Side-chain substitutions in a minibinder against a bacterial IrrE N-terminal-like domain-containing protein

Target sequence: MMQRQAWMRDYLIEQGQEALPFVGSSSIEDDPRTVAYEMRIALGLQDGWVADIPNWTRALRELQNRIESIGIILVVNGIVANNTKRKLNPDEFRGFVLVDDYAPLVFVNGADGKAAQMFTLGHELAHLWLGSSAIFDLRELQPASEKLERVSNMIAAEFLVPEDKLREIWFSTYREPEVYQTLARQFKVSELVVARRTLDLGFIKKEEFLDFYHKYKAKERSVPQSKKGGNFYATQNLRVGRYFAKTIKSAVEEGKLMYHDAYQLTGLYGKTFERFVETLELGI

Starting binder, 87 residues: SNARTRKMAEYFKRRLSYAQAYEFVKAVFDTFEARYPGQKDILDELRSKLDALKAKVGEPDADSDQNYYNAAELLALIHRYFSRLAL

Modelled complex:
């Protein structure tokens, strides 16, 4: 069976059939900016292509059309609605990729907001360029590495929110009280994604991001579903930092470590200590 | 392979109910059917297997390991047909 299929594949290749050149064309060691550029070129998208599109729905449709136009099988389905016994965790099943040289397949959860689907598509496309599944390496039957997920997020962020375009807009908008709403509208992603992007590029400090994050979480229920998303990108946790923060919090909550002692151990007090623990949990 | 299918099934079980896994495989089949509507023999085979998955939805023990395995197996089969027909 496999020997016959291999012969068929080789024969058809000799007859002029070609593998999709972008599948596995990049390395995890490549500059994410270069990979994001190659992704845009392959999709026929200019830098800033999304700025002239009126809303998130139209931007998502254009991206989907471009993905399909280069031979990627795109499956969009809403699968959240019908099981009260096992709630689907949206952060754990937003997208899925099957790597193949001739028939790459990307699934996106259509029940997610439009901004969330934008980022999921960028993330899964990054996996296709890297030649590895977001969930596990099907060739090696092992979970995807933390580095692979982190790099895929960096590529997706650069693909959707290019540093050069963000820097152009940031210079004239950073003083606005609702700057992240303006940026999210410009790039058709969530406020959370653009805010994390500005932090990662050094445009804002950790304290400024945490202030935004707390306000954002406090009002998250009132944010339209189409504009939500990017929690898994914005809340990337380093395993060590999360473990340390969780250990400290648990020890204080169980009375095994007094707040005074936690403060002395970290050198931080009150709200500053709470923010420090949160930064470790968020991986910033 | 069987190991690959078992890993996929375990992934689905951790994240989805069986009913949701069925709906996911159905969405992939619907996409295949839309792209290759003339592949009658393949479509008949895939529909028969999809109907067998559907018959287990709503049963008291629907979330069994075997049901998740069967869903993952059909997904793999559909994807192999995508790859074969893209050549």
């Amino acid at each position: 069976m496999m020997q016959r299929q291999a012969w068929m594949r080789d024969y058809l290749i000799e007859q002029g059939q070609e593998a999709l050149p972008f599948v596995g064309s990049s390395s995890i060691e490549d500059d994410p900016r270069t990979v994001a550029y190659e992704m845009r070129i392959a999709l026929g998208l200019q830098d800033g292509w999304v700025a002239d599109i009126p809303n998130w729905t139209r931007a998502l449709r254009e991206l989907q059309n471009r993905i399909e136009s280069i031979g990627i099988i795109l499956v969009v389905n809403g699968i959240v609605a019908n099981n009260t016994k096992r709630k689907l965790n949206p952060d754990e099943f937003r997208g899925f990729v099957l790597v193949d040289d001739y028939a790459p397949l990307v699934f996106v959860n259509g029940a997610d907001g439009k901004a969330a689907q934008m980022f999921t598509l960028g993330h899964e496309l990054a996996h296709l360029w890297l030649g590895s599944s977001a969930i596990f390496d099907l060739r090696e039957l092992q979970p995807a590495s933390e580095k692979l997920e982190r790099v895929s997020n960096m590529i997706a962020a650069e693909f959707l929110v290019p540093e050069d375009k963000l820097r152009e807009i940031w210079f004239s908008t950073y003083r606005e009280p609702e700057v992240y709403q303006t940026l999210a509208r410009q790039f058709k992603v969530s406020e959370l994604v653009v805010a994390r992007r500005t932090l990662d590029l050094g445009f804002i400090k950790k304290e400024e991001f945490l202030d935004f994050y707390h306000k954002y979480k406090a009002k998250e229920r009132s944010v339209p579903q189409s504009k939500k998303g990017g929690n898994f990108y914005a809340t990337q946790n380093l395993r060590v930092g999360r473990y340390f923060a969780k250990t400290i919090k648990s020890a204080v909550e169980e009375g095994k470590l007094m707040y005074h002692d936690a403060y002395q151990l970290t050198g931080l007090y009150g709200k500053t200590f709470e923010r420090f623990v949160e930064t470790l949990e968020l991986g910033i | 392979s069987n190991a690959r299918t078992r890993k996929m099934a375990e992934y689905f079980k951790r994240r989805l109910s069986y009913a949701q896994a069925y709906e996911f495989v159905k969405a992939v089949f619907d996409t295949f059917e839309a792209r290759y509507p003339g592949q009658k023999d393949i479509l008949d085979e895939l529909r028969s297997k999809l109907d067998a998955l559907k018959a287990k939805v709503g049963e008291p023990d629907a979330d069994s390991d075997q049901n998740y395995y069967n869903a993952a197996e059909l997904l793999a089969l559909i994807h192999r047909y995508f790859s074969r027909l893209a050549l």

The site centres on a hydrophobic strand surface formed by target I73, V75, F96, L98, L105 and F107. Around it lie target loop residues F93, D100 and Y102, and a helical stretch bearing target I135 and F136. The binder covers this area with helices 1, 2 and 4 and adjoining loops.

All structures and outcomes here are computed predictions, not measurements. Each candidate is compared with the working design, the best so far. Target residues are marked as such, and all others belong to the binder.

1. What does F82E, in helix 4, do to the starting design? Predicted binding is greatly reduced. F82 rests against target I73 and L105, whereas the candidate cannot be placed reliably on the target. Burying a carboxylate among these hydrocarbon side chains is probably costly, since it would give up water without gaining a polar partner.

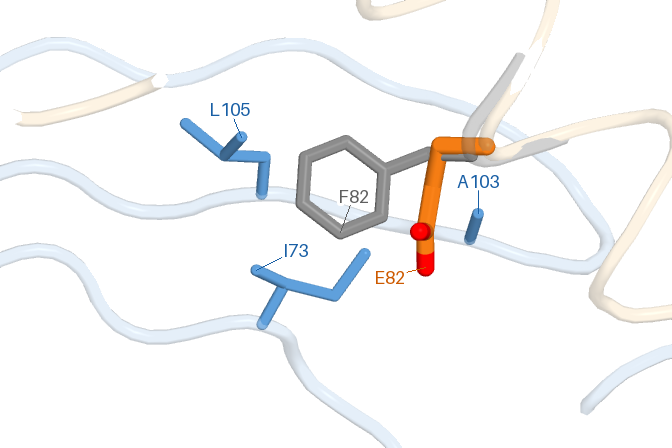
F82E overlaid on the earlier pose near target I73, A103 and L105, with the old side chain gray, the new one orange and target residues blue. Only one of the repeated predictions is pictured each time, with dashes for its possible hydrogen bonds; the description keeps to bonds found in a majority of the models.

2. How does F82Y fare at the same position? It ranks lower than the working design. Tyrosine retains the ring that meets target I73 and L105 but adds a hydroxyl, which may be too polar or too long for this spot. The candidate's binding geometry is uncertain, so this remains an inference.

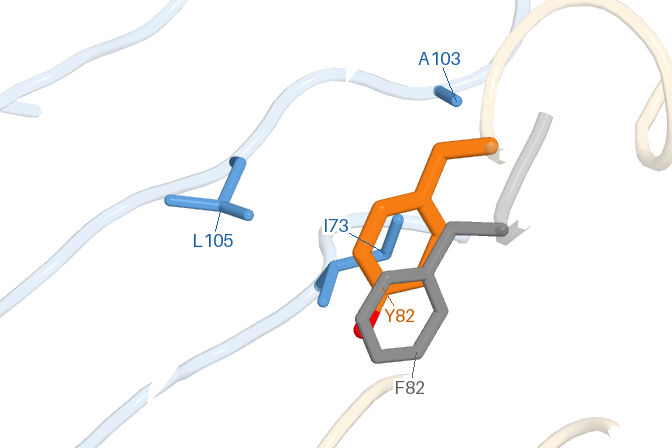
F82Y beside target I73, A103 and L105.

3. What follows from L16Y, in the loop between helices 1 and 2? Computed binding goes down. L16 makes a nonpolar contact with target F93, and no dependable arrangement emerges for its replacement. One possibility is that the tyrosine hydroxyl is poorly accommodated near that ring.

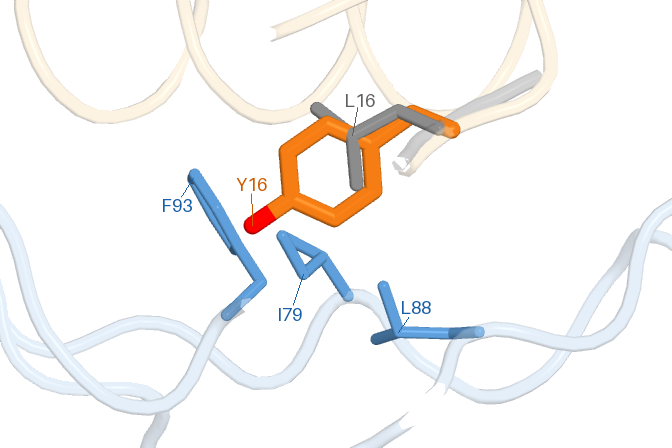
L16Y overlaid on the earlier pose, with target I79, L88 and F93.

4. Where does R4A/A27W, spanning helices 1 and 2, rank? It ranks far lower. R4 only grazes target L138 and L141, while A27 sits against target N77. Replacing a methyl group with an indole could crowd that strand, but the complex is too uncertain to show this, and neither substitution is tested alone.

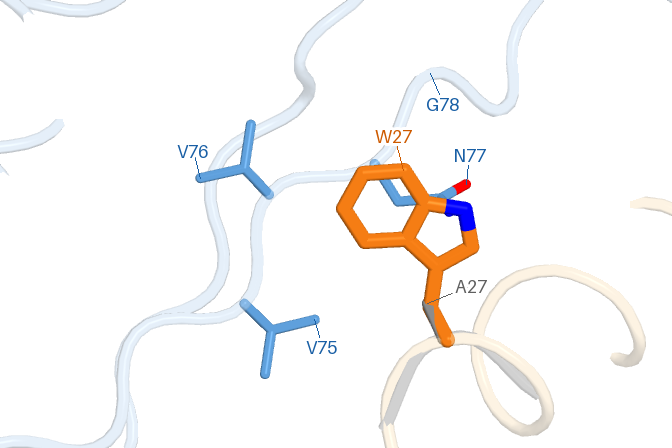
A27W overlaid on the earlier pose, beside target V75, V76, N77 and G78.

5. What happens with R14E/H79V, in helices 1 and 4? The candidate is expected to be a weaker binder. R14 has only a glancing contact with target R86, whereas H79 lies against target L98 and D100 and hydrogen-bonds to the backbone of target A103. Valine's side chain cannot make that bond. Without a trustworthy structure, this pair leaves the role of the charge reversal open.

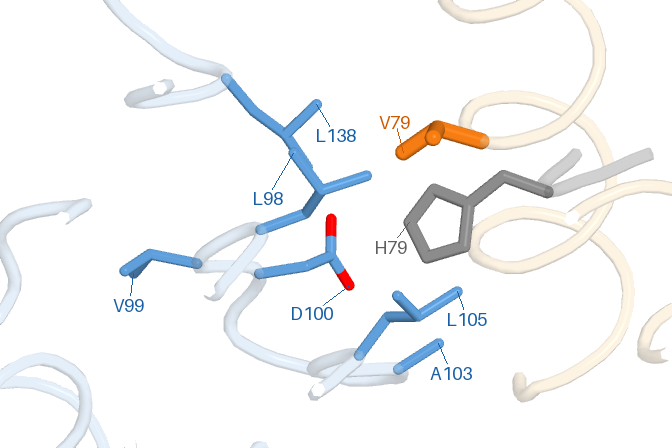
H79V among target L98, D100, A103 and L105.

6. What does H79V do alone? Predicted binding is reduced, again with no reliable placement, so the previous drop does not require R14E. Histidine probably suits this edge of the site because it can both cover target L98 and reach the backbone of target A103 with a polar group. Valine is shorter and offers only hydrocarbon.

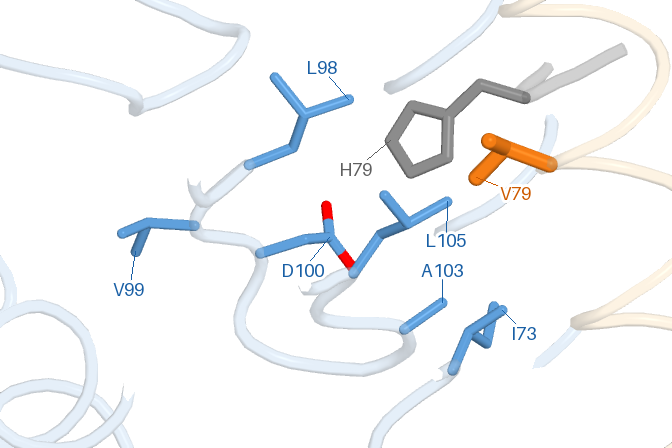
H79V with target I73, L98, D100 and A103.

7. How does S17A/F82A, in the first loop and helix 4, compare? It ranks lower. S17 merely brushes target N83, while alanine at 82 removes the ring that covers target I73 and L105. Lost hydrophobic contact is the likelier cause, although the substitutions are not separated and the new contacts cannot be assigned.

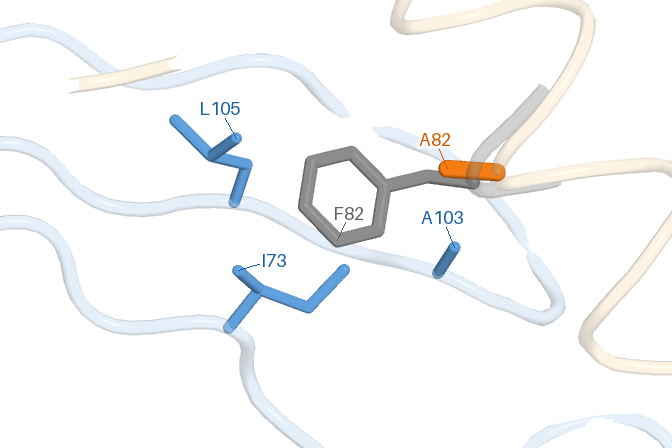
F82A overlaid on the earlier pose, near target I73, A103 and L105.

8. What is the effect of Y68Q/F82W, both in helix 4? Computed binding goes down sharply, and the candidate's position on the target is unresolved. Tryptophan may be too bulky for the space at target I73 and L105. Y68 has no consistent target contact, though replacing it could affect the binder's own fold.

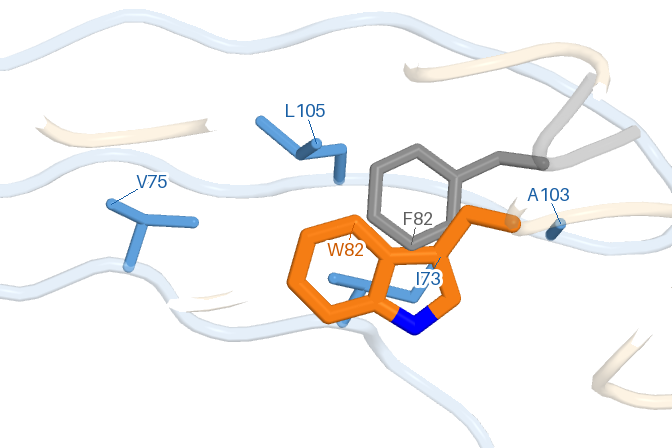
F82W beside target I73, V75, A103 and L105.

9. What comes of L87Q, at the binder's C-terminus? Predicted binding is improved, and this becomes the working design. L87 touches target R9 and Y102, while glutamine keeps only the latter contact. Elsewhere, R15 comes against target F93 and K7 no longer rests on target L141. A polar amide may suit a partly exposed chain end, but the contacts do not clearly explain the gain.

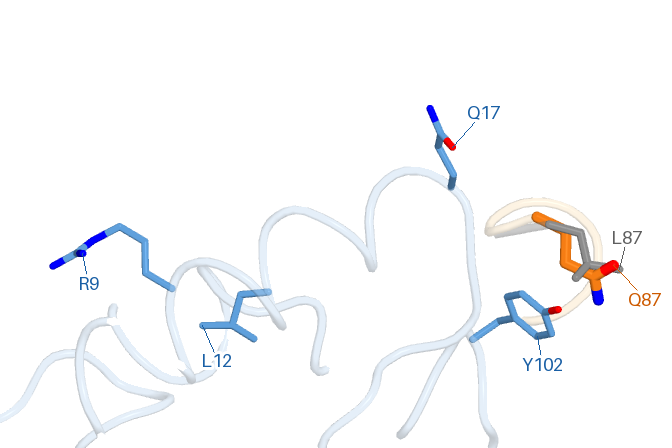
L87Q with target R9, L12, Q17 and Y102.

10. How does the working design respond to S17Y/Q20V, in the first loop and helix 2? The candidate ranks far lower. Q20 lies against target I79 and S17 skims target N83 and R86, but neither replacement holds a steady contact. The binder shifts, and R15 leaves target F93. Valine may lack the reach of glutamine, or tyrosine may fit poorly beside the target loop.

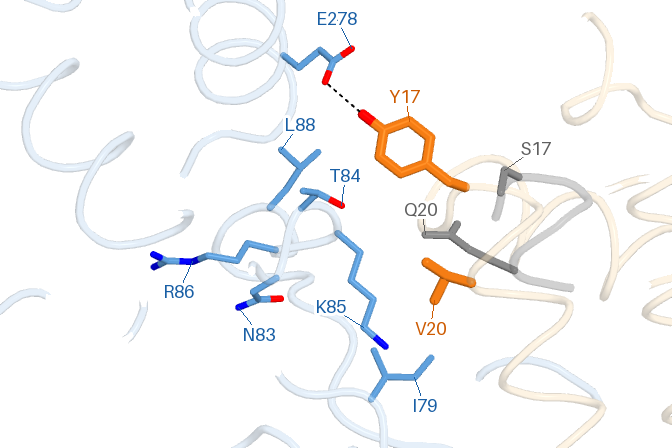
S17Y/Q20V near target I79, N83, R86 and L88.

11. What does L16F/F24V, also in the first loop and helix 2, produce? It is expected to be a much stronger binder, and both substitutions are carried forward. F16 keeps the contact with target F93. V24 retains target F96 and F107 while exchanging target F93 for target I79. A27 and V28 now reach target F107 and E10 meets target L138, although Y11 and R15 lose target F93. The smaller residue at 24 may let helix 2 settle closer to the strands, but this pair alone cannot assign the credit.

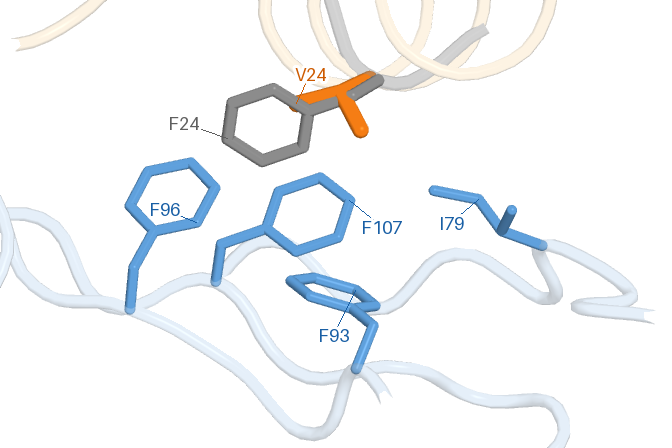
F24V among target I79, F93, F96 and F107.

12. How does Y11I, in helix 1, fare? Computed binding goes down. Y11 lies against target F96 and I135 and hydrogen-bonds to the backbone of target G95, while isoleucine makes no lasting contact. As the binder moves, R4 and K7 lose target F136 and M8 loses target I135. Tyrosine's reach and hydroxyl appear to help hold this helix in place.

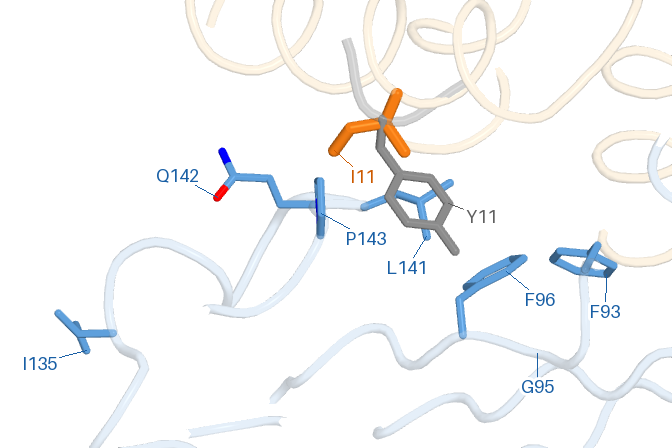
Y11I with target F93, G95, F96 and I135.

13. What results from E23L/L75F, in helices 2 and 4? Predicted binding is greatly reduced. Position 23 trades a faint contact with target N77 for a fuller one with target I79. Position 75 keeps target F96 but moves from target L98 to target L105. The binder is displaced, separating F82 from target L105, V24 from target I79 and E10 from target L138. The new side chains may compete for surfaces already well covered.

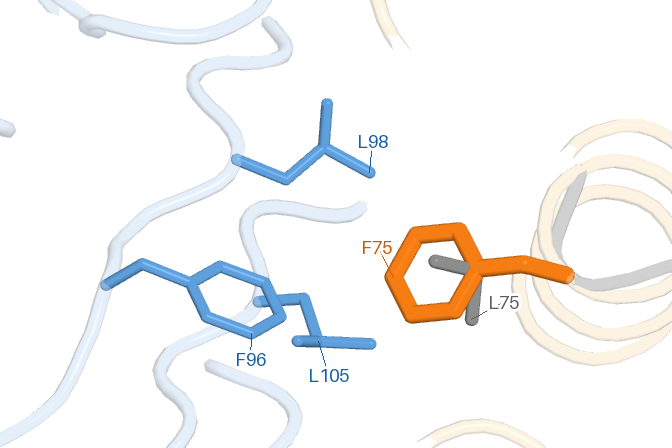
L75F near target F96, L98 and L105, with the old binder overlaid on the new pose.

14. Where does F16E/A86Y, in the first loop and helix 4, stand? It ranks far lower. Glutamate gives up the contact with target F93, and where A86 fits against target Y102, tyrosine only grazes target Q17, Y102 and A103. The binder shifts, with losses at E10, V24 and A27. Charge at a nonpolar contact and bulk at a close one could both contribute.

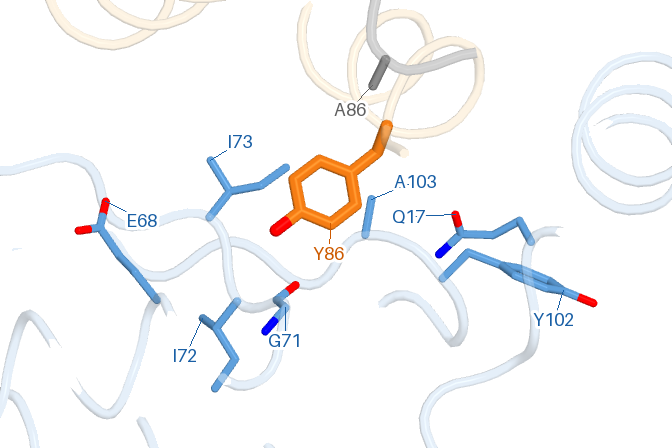
A86Y beside target Q17, I73, Y102 and A103.

15. What happens with Q20W/Q87Y, in helix 2 and at the C-terminus? Computed binding falls steeply. W20 still meets target I79, and Y87 keeps target Y102 while adding target L12 and Q17. However, the binder moves, parting Y11 from target F96, V24 from target I79 and E10 from target L138. Large rings at the rim seem to gain local contact at the expense of the overall fit.

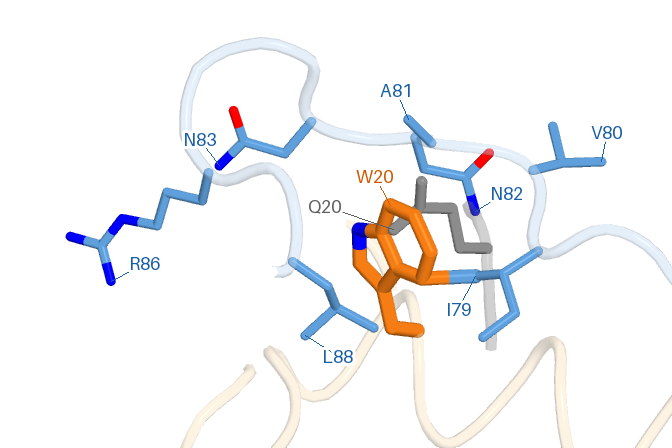
Q20W with target I79, V80, N83 and R86.

16. What does Y11L do in helix 1? The candidate is expected to be a weaker binder. Leucine touches target I135 and F136, but lacks tyrosine's contact with target F96 and its bond to target G95. In the altered pose, R4 and K7 lose target F136 and E10 loses target L138. Together with Y11I, this suggests that hydrophobicity alone is insufficient here.

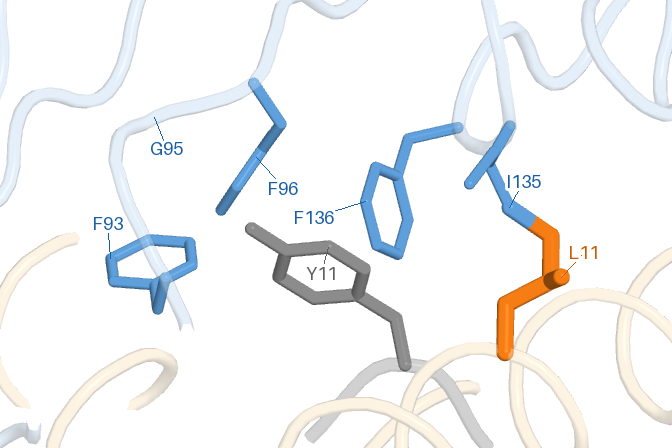
Y11L among target G95, F96, I135 and F136.

17. How does K7Q/F16L, in helix 1 and the following loop, compare? It ranks higher, and both substitutions are kept. Q7 stays against target F136 but gives up lysine's bond to that backbone and its contact with target L138. L16 still meets target F93, which Y11 and R15 regain, and the K13 backbone hydrogen-bonds to target R86. E10 loses target L138, and H79 loses target L105. Leucine may leave its neighbours more room around target F93, though K7Q could also contribute.

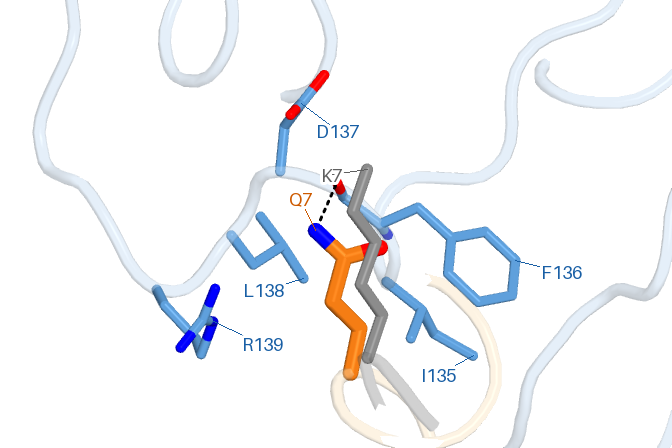
K7Q beside target I135, F136, L138 and R139.

The best design overall differs from the start by K7Q/F24V/L87Q and ranks far higher, with a confidently predicted interface. Its sequence is: SNARTRQMAEYFKRRLSYAQAYEVVKAVFDTFEARYPGQKDILDELRSKLDALKAKVGEPDADSDQNYYNAAELLALIHRYFSRLAQ

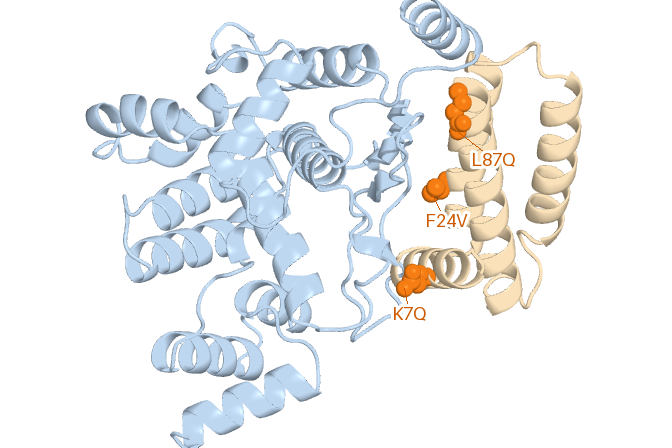
The final complex, with the target pale blue, the binder pale orange and the side chains of K7Q/F24V/L87Q as orange spheres.

The predictions favor closely fitted nonpolar side chains over the target's strands: V24 and V28 at target F107, L75 at target F96 and L98, and F82 at target I73 and L105. Phenylalanine is preferred among the residues tried at 82, while the support for valine at 24 comes from a paired substitution. Nearby, M8 covers target F96, I135 and F136, and either leucine or phenylalanine at 16 can meet target F93.

Around this core, the predictions favor side chains that combine surface contact with a hydrogen bond to the target's backbone: Y11 to target G95, H79 to target A103 and, less directly tested, Q20 to target V80. Polar contacts complete the modelled rim, with R14 forming a salt bridge to target D91 and S83 bonding to target D100. Glutamine is favored at 87, beside target Y102.

The same predictions argue against charge or a hydroxyl at 16 and 82, and against aliphatic replacements at 11 and 79. They also discourage larger aromatic residues at 17, 20, 27, 75, 82, 86 and 87, although most of that evidence comes from paired substitutions.